# Side-chain swaps in a nanobody against an XRE family regulator

The target was an XRE family transcriptional regulator from Haliangium ochraceum, possibly a single domain of the full protein. Its site combined helical surface, around Asp15, Ala19, Phe20 and Ala57 to Phe60, with the loop from Gly61 to Asp63 and the residues beyond it.

Target sequence: MSRELATTIGNAVRDGRKAFGLTQEQAAERLDICVDYYGRVERGIAIPSVSMLRRLAVAFGLDGNVLLGLSDADLDTSA

The binder was a nanobody (VHH) of 122 residues, numbered sequentially along the chain rather than by an antibody scheme.

Starting sequence: QVQLVESGGGSVQPGESLRLSCQASGRISSINVMAWYRQAPGKQRELVARINLFGTTDYGDSAWGRFTISRDNTRNTVYLQMTSLNVEDTAVYYCNGVKVPSGGRSGLDDYWGRGTQVTVSS

The predicted pose of the binder on its target:
Amino acid sequence: MSRELATTIGNAVRDGRKAFGLTQEQAAERLDICVDYYGRVERGIAIPSVSMLRRLAVAFGLDGNVLLGLSDADLDTSA
Amino acid sequence: QVQLVESGGGSVQPGESLRLSCQASGRISSINVMAWYRQAPGKQRELVARINLFGTTDYGDSAWGRFTISRDNTRNTVYLQMTSLNVEDTAVYYCNGVKVPSGGRSGLDDYWGRGTQVTVSS
């Protein structure tokens, strides 16, 4: 998995946390994970598992396209 | 651009209930966090409640278990059910929406309604 995707996920996670008004410590507590690991996710250093990614999305209200950085061009399947 | 319009405010007596509504011009399913804030005269605006796309909620201290936020994506509306109102709840109540941009860009889109007055007096 590329560093660009890890950074994209991290930025979306950080913005989602901020939109929901949480500190990193509060976010980590809600997710029952270590704050150091959570911080590494936001910085694009740790890549969350699919299960953890889903938990992040639910906790912060992030849709999958935002979380994965997909644009309308990436998603255009019209013939 | 999302436009938010509050309704349901008014004057009530202590102990009564009100239900505030916030209707969006765009789909609220595209707005990551919806919230209610309030501002009493001479005071700073404060959080009352937040709700995200998946129904996760967070309540400010002022709610004290008396207020419930909910969202109805089919009606494109967010609600604040207020019960056991008292004089300290008198304020202008504002609907807020926060959108997290896609594409990996940082920054938030922040939308506010004009507010609806709630007055609690005996």

All structures and binding outcomes here were computed, and none was measured. In the starting model, the binder's CDR1 and CDR2 loops gathered around the target's Phe20 and Gly61, while CDR3 lay against target Asp15, Ala19 and Val66. Each mutant was built from, and compared with, the parent sequence, meaning the best design up to that point. All swaps were in the binder.

## Mutant 1: p.Asn52Ser + p.Gly103Tyr

Asn52 in CDR2 packed against the target's Phe20, Phe60 and Gly61 and hydrogen-bonded to the backbone of its Val58 and Ala59. Gly103 in CDR3 only grazed target Gly69. Swapping them for serine and tyrosine was predicted to be severely damaging.

No reliable binding arrangement emerged. Serine may have been too short to reach the backbone, or tyrosine too bulky for its place in the loop, but the pair could not separate these explanations.

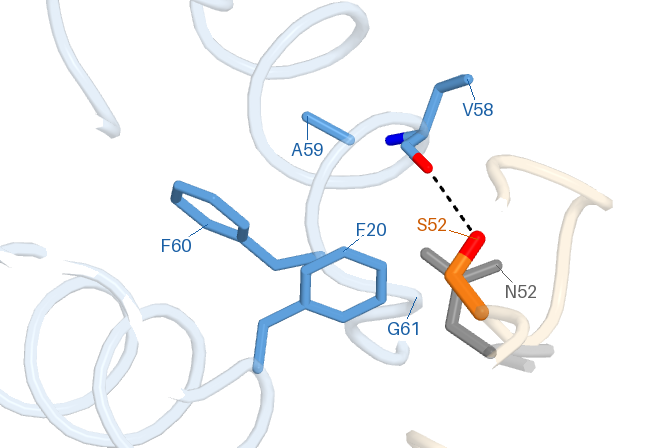
The p.Asn52Ser swap, with the old side chain in gray, the new one in orange and target Phe20 and Val58 to Gly61 in blue. Throughout, dashed lines are the polar contacts of just the one model drawn; a bond that most other predictions lack is treated as absent in the text.

## Mutant 2: p.Asn32Phe + p.Thr56Val

Asn32 in CDR1 hydrogen-bonded to the backbone of target Gly61. Thr56 in CDR2 did the same with target Val58 and also rested on Phe20. Phenylalanine and valine in their places were expected to reduce affinity sharply.

The mutant could not be placed on the target with confidence. Neither new side chain can form an ordinary hydrogen bond, so the loss of polar anchors was a plausible cause, although either swap might have been responsible.

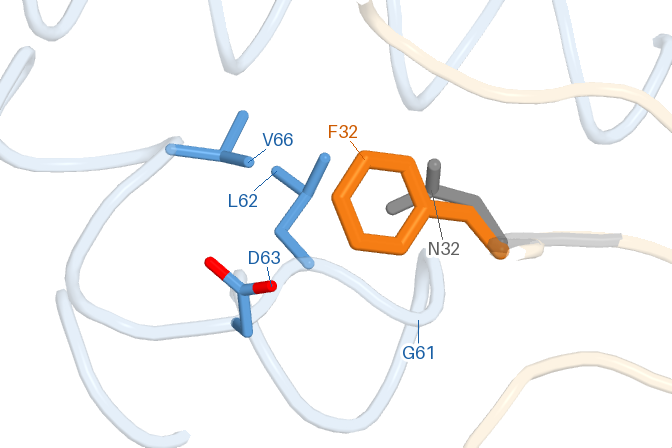
The p.Asn32Phe swap, laid onto the parent's pose, beside target Gly61, Leu62, Asp63 and Val66.

## Mutant 3: p.Ser29Phe

Ser29 in CDR1 had no consistent contact with the target. Phenylalanine there was predicted to be tolerated, with no clear gain, and the parent sequence stayed.

The ring merely brushed target Asp63, probably burying too little surface to matter.

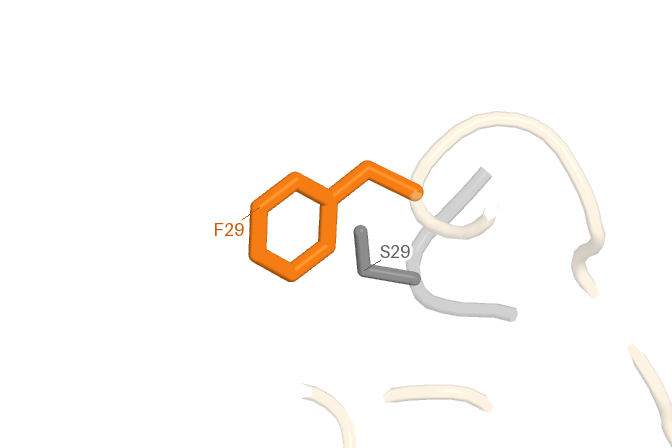
The p.Ser29Phe swap, with no target residue near enough to be drawn.

## Mutant 4: p.Phe54Asn + p.Asp58Glu

In CDR2, Phe54 lay on the target's Ala57, Val58 and Gly61, while Asp58 touched target Phe20 and formed a salt bridge with Arg30. The predicted effect of changing them to asparagine and glutamate was strongly negative.

The modelling gave no trustworthy pose. Asparagine would cover a nonpolar patch poorly, and glutamate, though still negative, holds its charge farther from the backbone. Either could have upset the fit.

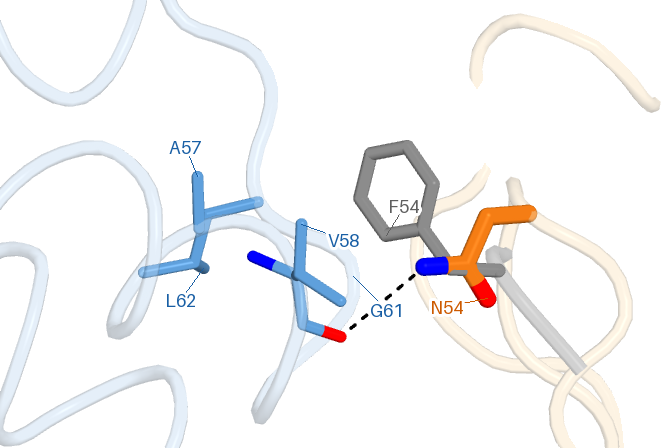
The p.Phe54Asn swap near target Ala57, Val58, Gly61 and Leu62.

## Mutant 5: p.Val98Ile

Val98 in CDR3 sat against target Ala19. Enlarging it to isoleucine was expected to leave affinity about unchanged, and the swap was not kept.

Isoleucine met the same alanine, suggesting that the extra carbon had room but found no new partner.

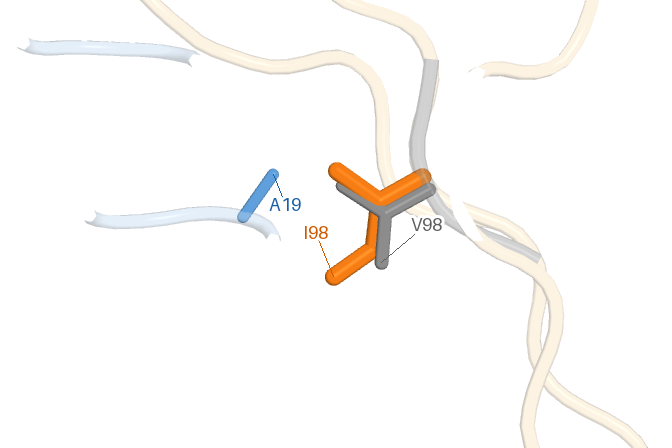
The p.Val98Ile swap next to target Ala19.

## Mutant 6: p.Asn52Ser + p.Phe54Val

This mutant shortened both Asn52, which bonded to the backbone of target Val58 and Ala59, and Phe54, which covered target Ala57, Val58 and Gly61. The pair was predicted to destabilize the complex greatly.

Again the binder found no convincing position. Shrinking neighbouring CDR2 side chains probably removed too much contact at once, though the share of each was unknown.

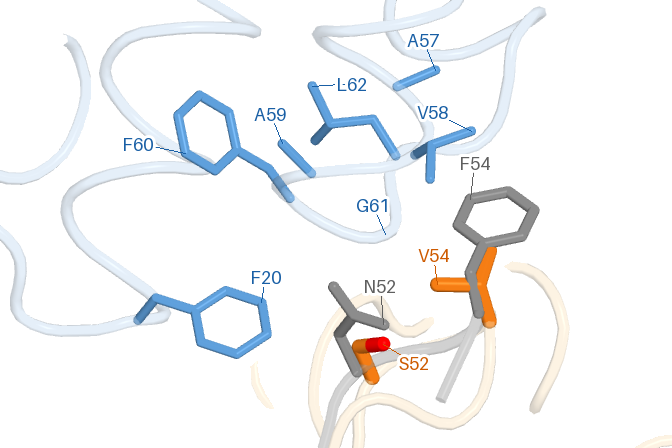
The p.Asn52Ser + p.Phe54Val swaps facing target Phe20 and Ala57 to Leu62.

## Mutant 7: p.Asn52Thr + p.Val100Tyr

Here Asn52, with its backbone hydrogen bonds and its packing on target Phe20, Phe60 and Gly61, became threonine. Val100 in CDR3, which touched target Asp15, Leu62 and Val66, became tyrosine. The combination was predicted to improve binding and became the parent sequence.

Thr52 still met target Phe20 and Gly61 but lacked the hydrogen bonds. Tyr100 kept valine's partners, extended to target Gly16, Ala19 and Gly61, and hydrogen-bonded to the backbone of Phe60. Small target residues such as glycine and alanine can leave room for a ring, whose hydroxyl can then reach exposed backbone. This may have offset the losses at position 52, but neither swap was tested alone.

Elsewhere, binder Asn32 gained a hydrogen bond to target Asp63, and binder Gly103 formed a backbone-to-backbone bond with target Leu70. Binder Val33, Phe54 and Thr56 lost their packing on target Ala19, Val58 and Phe20, respectively.

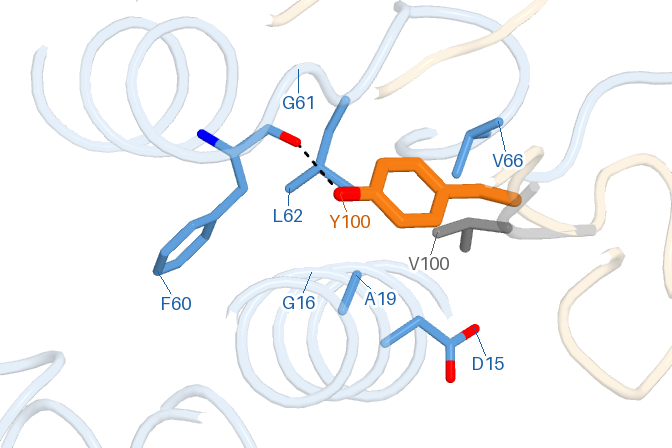
The p.Val100Tyr swap among target Asp15, Gly16, Ala19, Phe60, Gly61, Leu62 and Val66.

## Mutant 8: p.Ser102Thr

Ser102 in CDR3 now made only glancing contact with target Asn65, Val66 and Leu70. Threonine was predicted to be advantageous, and it was carried forward.

Thr102 packed properly against target Asn65 and Val66. Threonine keeps serine's hydroxyl and adds a methyl group, which likely filled a small gap.

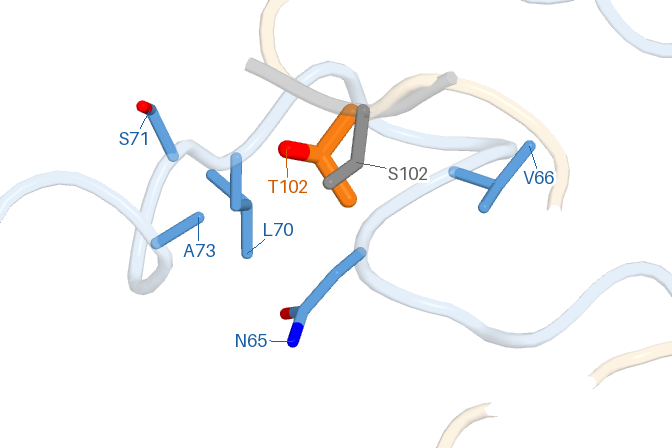
The p.Ser102Thr swap with target Asn65, Val66, Leu70, Ser71 and Ala73.

## Mutant 9: p.Ser29Phe

In the updated parent sequence, Ser29 still had no regular partner on the target. The predicted effect of phenylalanine was neutral, so serine remained.

The ring made no lasting contact either. Binder Asp58 picked up packing on target Phe20, without evident benefit.

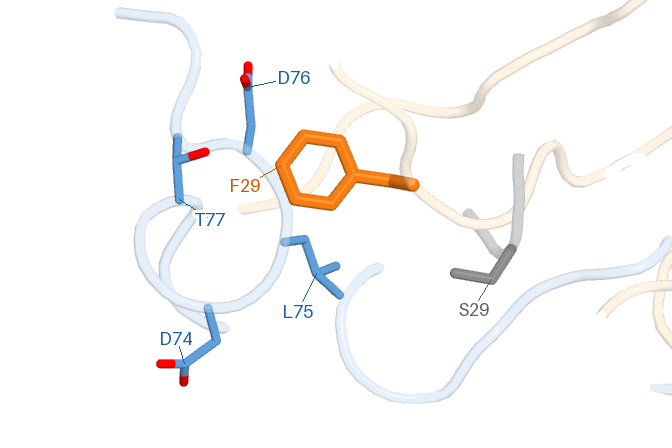
The p.Ser29Phe swap, with the parent laid onto the new pose, near target Asp74 to Thr77.

## Mutant 10: p.Thr56Lys

Thr56 in CDR2 hydrogen-bonded to the backbone of target Val58. Lysine was predicted to be tolerated but no better, and it was not adopted.

Lys56 packed on target Val58 and Ala59 instead, while binder Thr52 lost touch with target Phe20. Lysine's long carbon chain may have compensated for the missing bond, which was apparently dispensable in this parent.

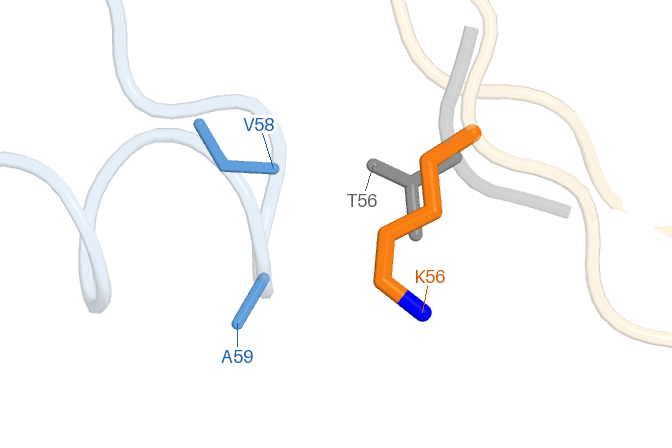
The p.Thr56Lys swap beside target Val58 and Ala59.

## Mutant 11: p.Phe54Val + p.Ser106Gly

Phe54 now spanned the target's Ala57, Gly61, Leu62 and Asp63, and Ser106 in CDR3 leaned on target Asn11. Trimming them to valine and glycine was predicted to impair binding.

Val54 reached only target Val58, and Gly106 just skimmed target Asp15. Lost aromatic coverage would fit the earlier mutants that replaced Phe54, but each of them also carried a second swap, and here glycine could have loosened CDR3.

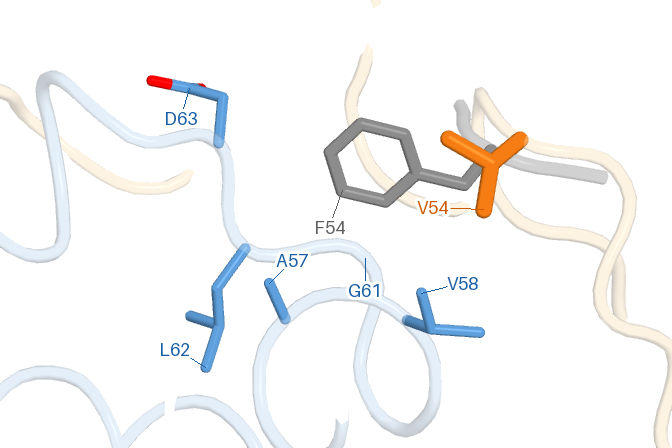
The p.Phe54Val swap against target Ala57, Val58 and Gly61 to Asp63.

## Mutant 12: p.Pro101Leu

Pro101 in CDR3 made marginal contact with target Asp15 and Val66. Leucine was expected to enhance affinity, and this mutant became the parent sequence.

Leu101 only grazed target Val66, so the contacts did not explain the gain. Removing proline's backbone restraint may have let the loop settle more comfortably between its binding residues, Tyr100 and Thr102.

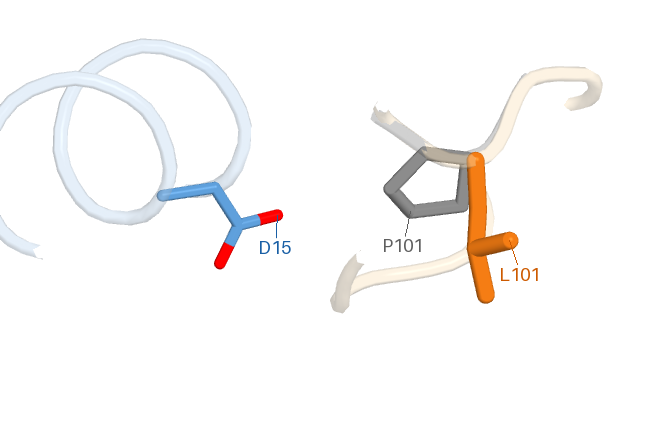
The p.Pro101Leu swap near target Asp15.

## Mutant 13: p.Val33Ile

Val33 in CDR1 rested on target Phe20. Isoleucine was predicted neither to stabilize nor to destabilize the complex appreciably, and valine was retained.

Ile33 touched the same ring, which seemed equally well served by either branched nonpolar side chain.

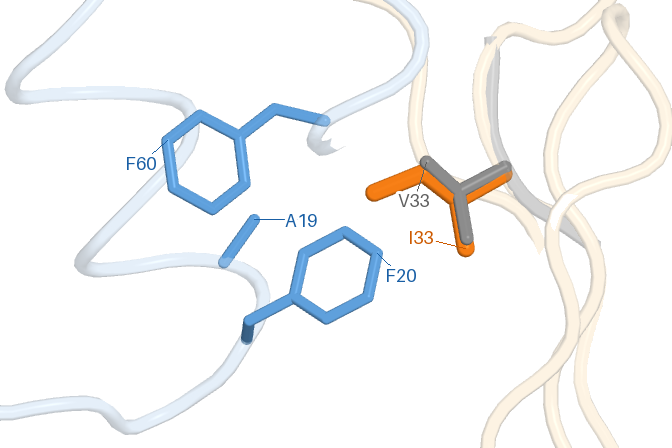
The p.Val33Ile swap with target Ala19, Phe20 and Phe60.

## Mutant 14: p.Ser29Phe

Ser29 remained without steady target contact in the parent carrying Leu101. Phenylalanine was predicted to make little difference to binding and was left out.

It lightly touched target Ala73. Across the backgrounds tested, position 29 appeared too peripheral for a large side chain to help.

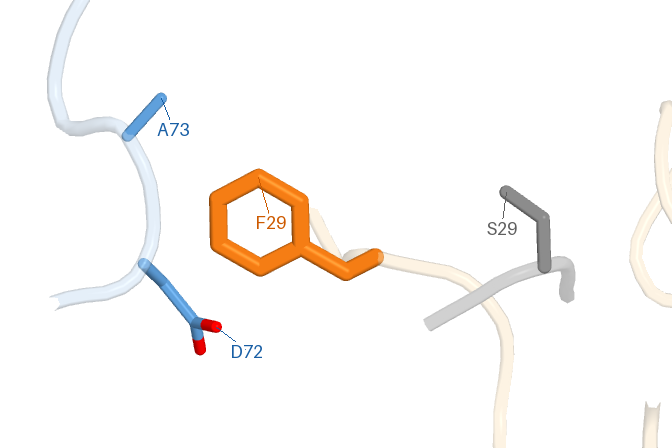
The p.Ser29Phe swap, with the parent laid onto the new pose, near target Asp72 and Ala73.

## Mutant 15: p.Leu53Arg + p.Lys99Tyr

Leu53 in CDR2 was only loosely in touch with target Gly61 and Asp63, and Lys99 in CDR3 had no stable target contact. Arginine and tyrosine at these positions were predicted to be highly damaging.

Arg53 packed on target Gly61, while Tyr99 found no steady partner. Binder Ser106 gained a hydrogen bond to target Asp15, and binder Leu108 packed on target Asp15 and Lys18. However, the bond from binder Asn32 to target Asp63 disappeared, as did the packing of binder Phe54 on target Leu62 and of binder Tyr100 on target Gly61. One or both swaps may have shifted the binder's hold on this target loop.

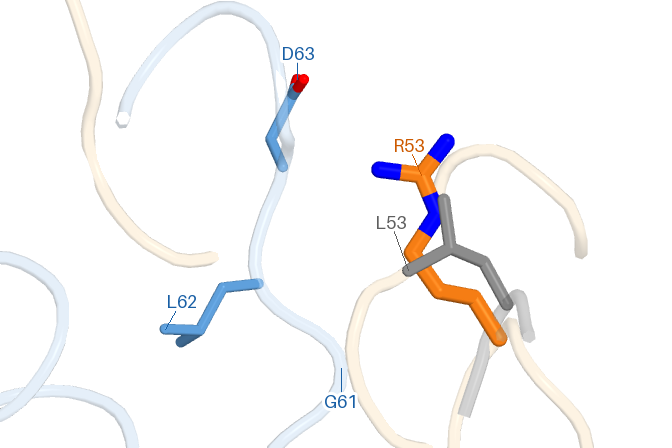
The p.Leu53Arg swap beside target Gly61, Leu62 and Asp63.

## Mutant 16: p.Arg27Trp

Arg27 in CDR1 did not consistently touch the target. For tryptophan, the predicted effect was negligible, and the parent sequence stood.

Trp27 was equally unengaged, which probably explained why so large a change in chemistry mattered so little.

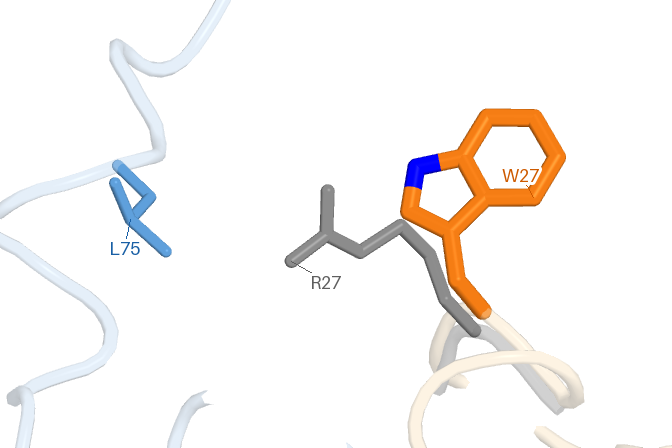
The p.Arg27Trp swap near target Leu75.

## Mutant 17: p.Gly103Tyr

The backbone of Gly103 in CDR3 hydrogen-bonded to that of target Leu70. Tyrosine was expected to reduce affinity greatly, and glycine stayed.

Tyr103 had no steady target contact, and neighbouring Thr102 lost its packing on target Asn65, although binder Phe54 regained target Val58. Glycine permits close approaches and backbone angles that other residues resist, and the loop probably needed that freedom. The same swap may also have contributed to the outcome of mutant 1.

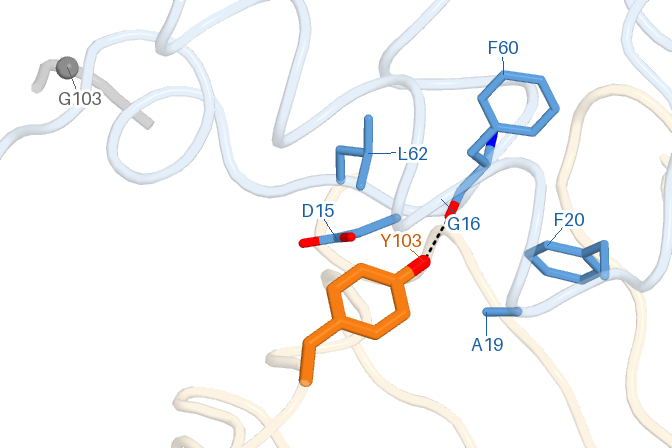
The p.Gly103Tyr swap, with the parent laid onto the new pose, shown with target Asp15, Gly16, Ala19, Phe20, Phe60 and Leu62.

## The resulting design

The best design was mutant 12, carrying p.Asn52Thr + p.Val100Tyr + p.Pro101Leu + p.Ser102Thr. It was predicted to bind far better than the starting nanobody, and its interface was modelled with confidence.

Final sequence: QVQLVESGGGSVQPGESLRLSCQASGRISSINVMAWYRQAPGKQRELVARITLFGTTDYGDSAWGRFTISRDNTRNTVYLQMTSLNVEDTAVYYCNGVKYLTGGRSGLDDYWGRGTQVTVSS

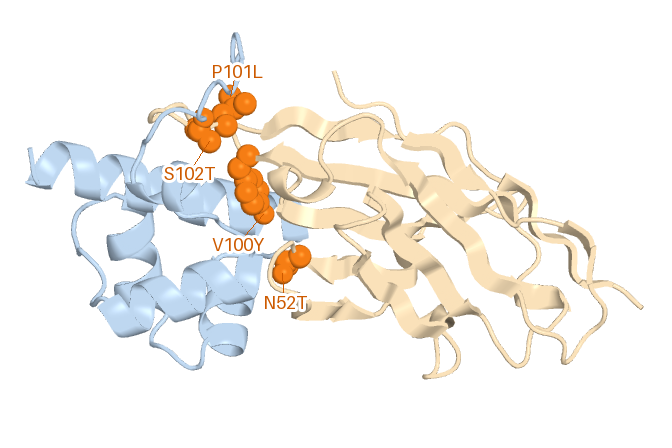
The whole final complex, with the target in pale blue, the binder in pale orange and the side chains changed from the start as orange spheres.

## What the predictions favored at this site

In CDR3, the predictions favored tyrosine at 100, introduced together with threonine at 52. Its ring lay among target Asp15, Gly16, Ala19, Gly61, Leu62 and Val66, and it bonded to the Phe60 backbone. Leucine was preferred to proline at 101, and threonine to serine at 102, where the final model showed packing on target Asn65 and Val66 and a hydrogen bond to Asp72. Glycine at 103 paired with the target's Leu70 backbone, while binder Ser106 met target Asn11 and the backbone of binder Gly107 bonded to target Asp15.

In CDR1 and CDR2, the favored design kept polar Asn32 for target Gly61 and Asp63, small Thr52 against target Gly61, and aromatic Phe54 over target Ala57, Gly61 and Leu62. Binder Val33 and Arg50 covered target Phe20, and acidic Asp58 paired with target Arg30. Isoleucine at 33 or 98, lysine at 56 and aromatic rings at 27 or 29 were tolerated without predicted gain.

The clearest thing to avoid was a bulky tyrosine at 103. The predictions also disfavored smaller residues at 54, serine at 52, phenylalanine at 32 with valine at 56, and arginine at 53 with tyrosine at 99, although all of that evidence came from paired swaps.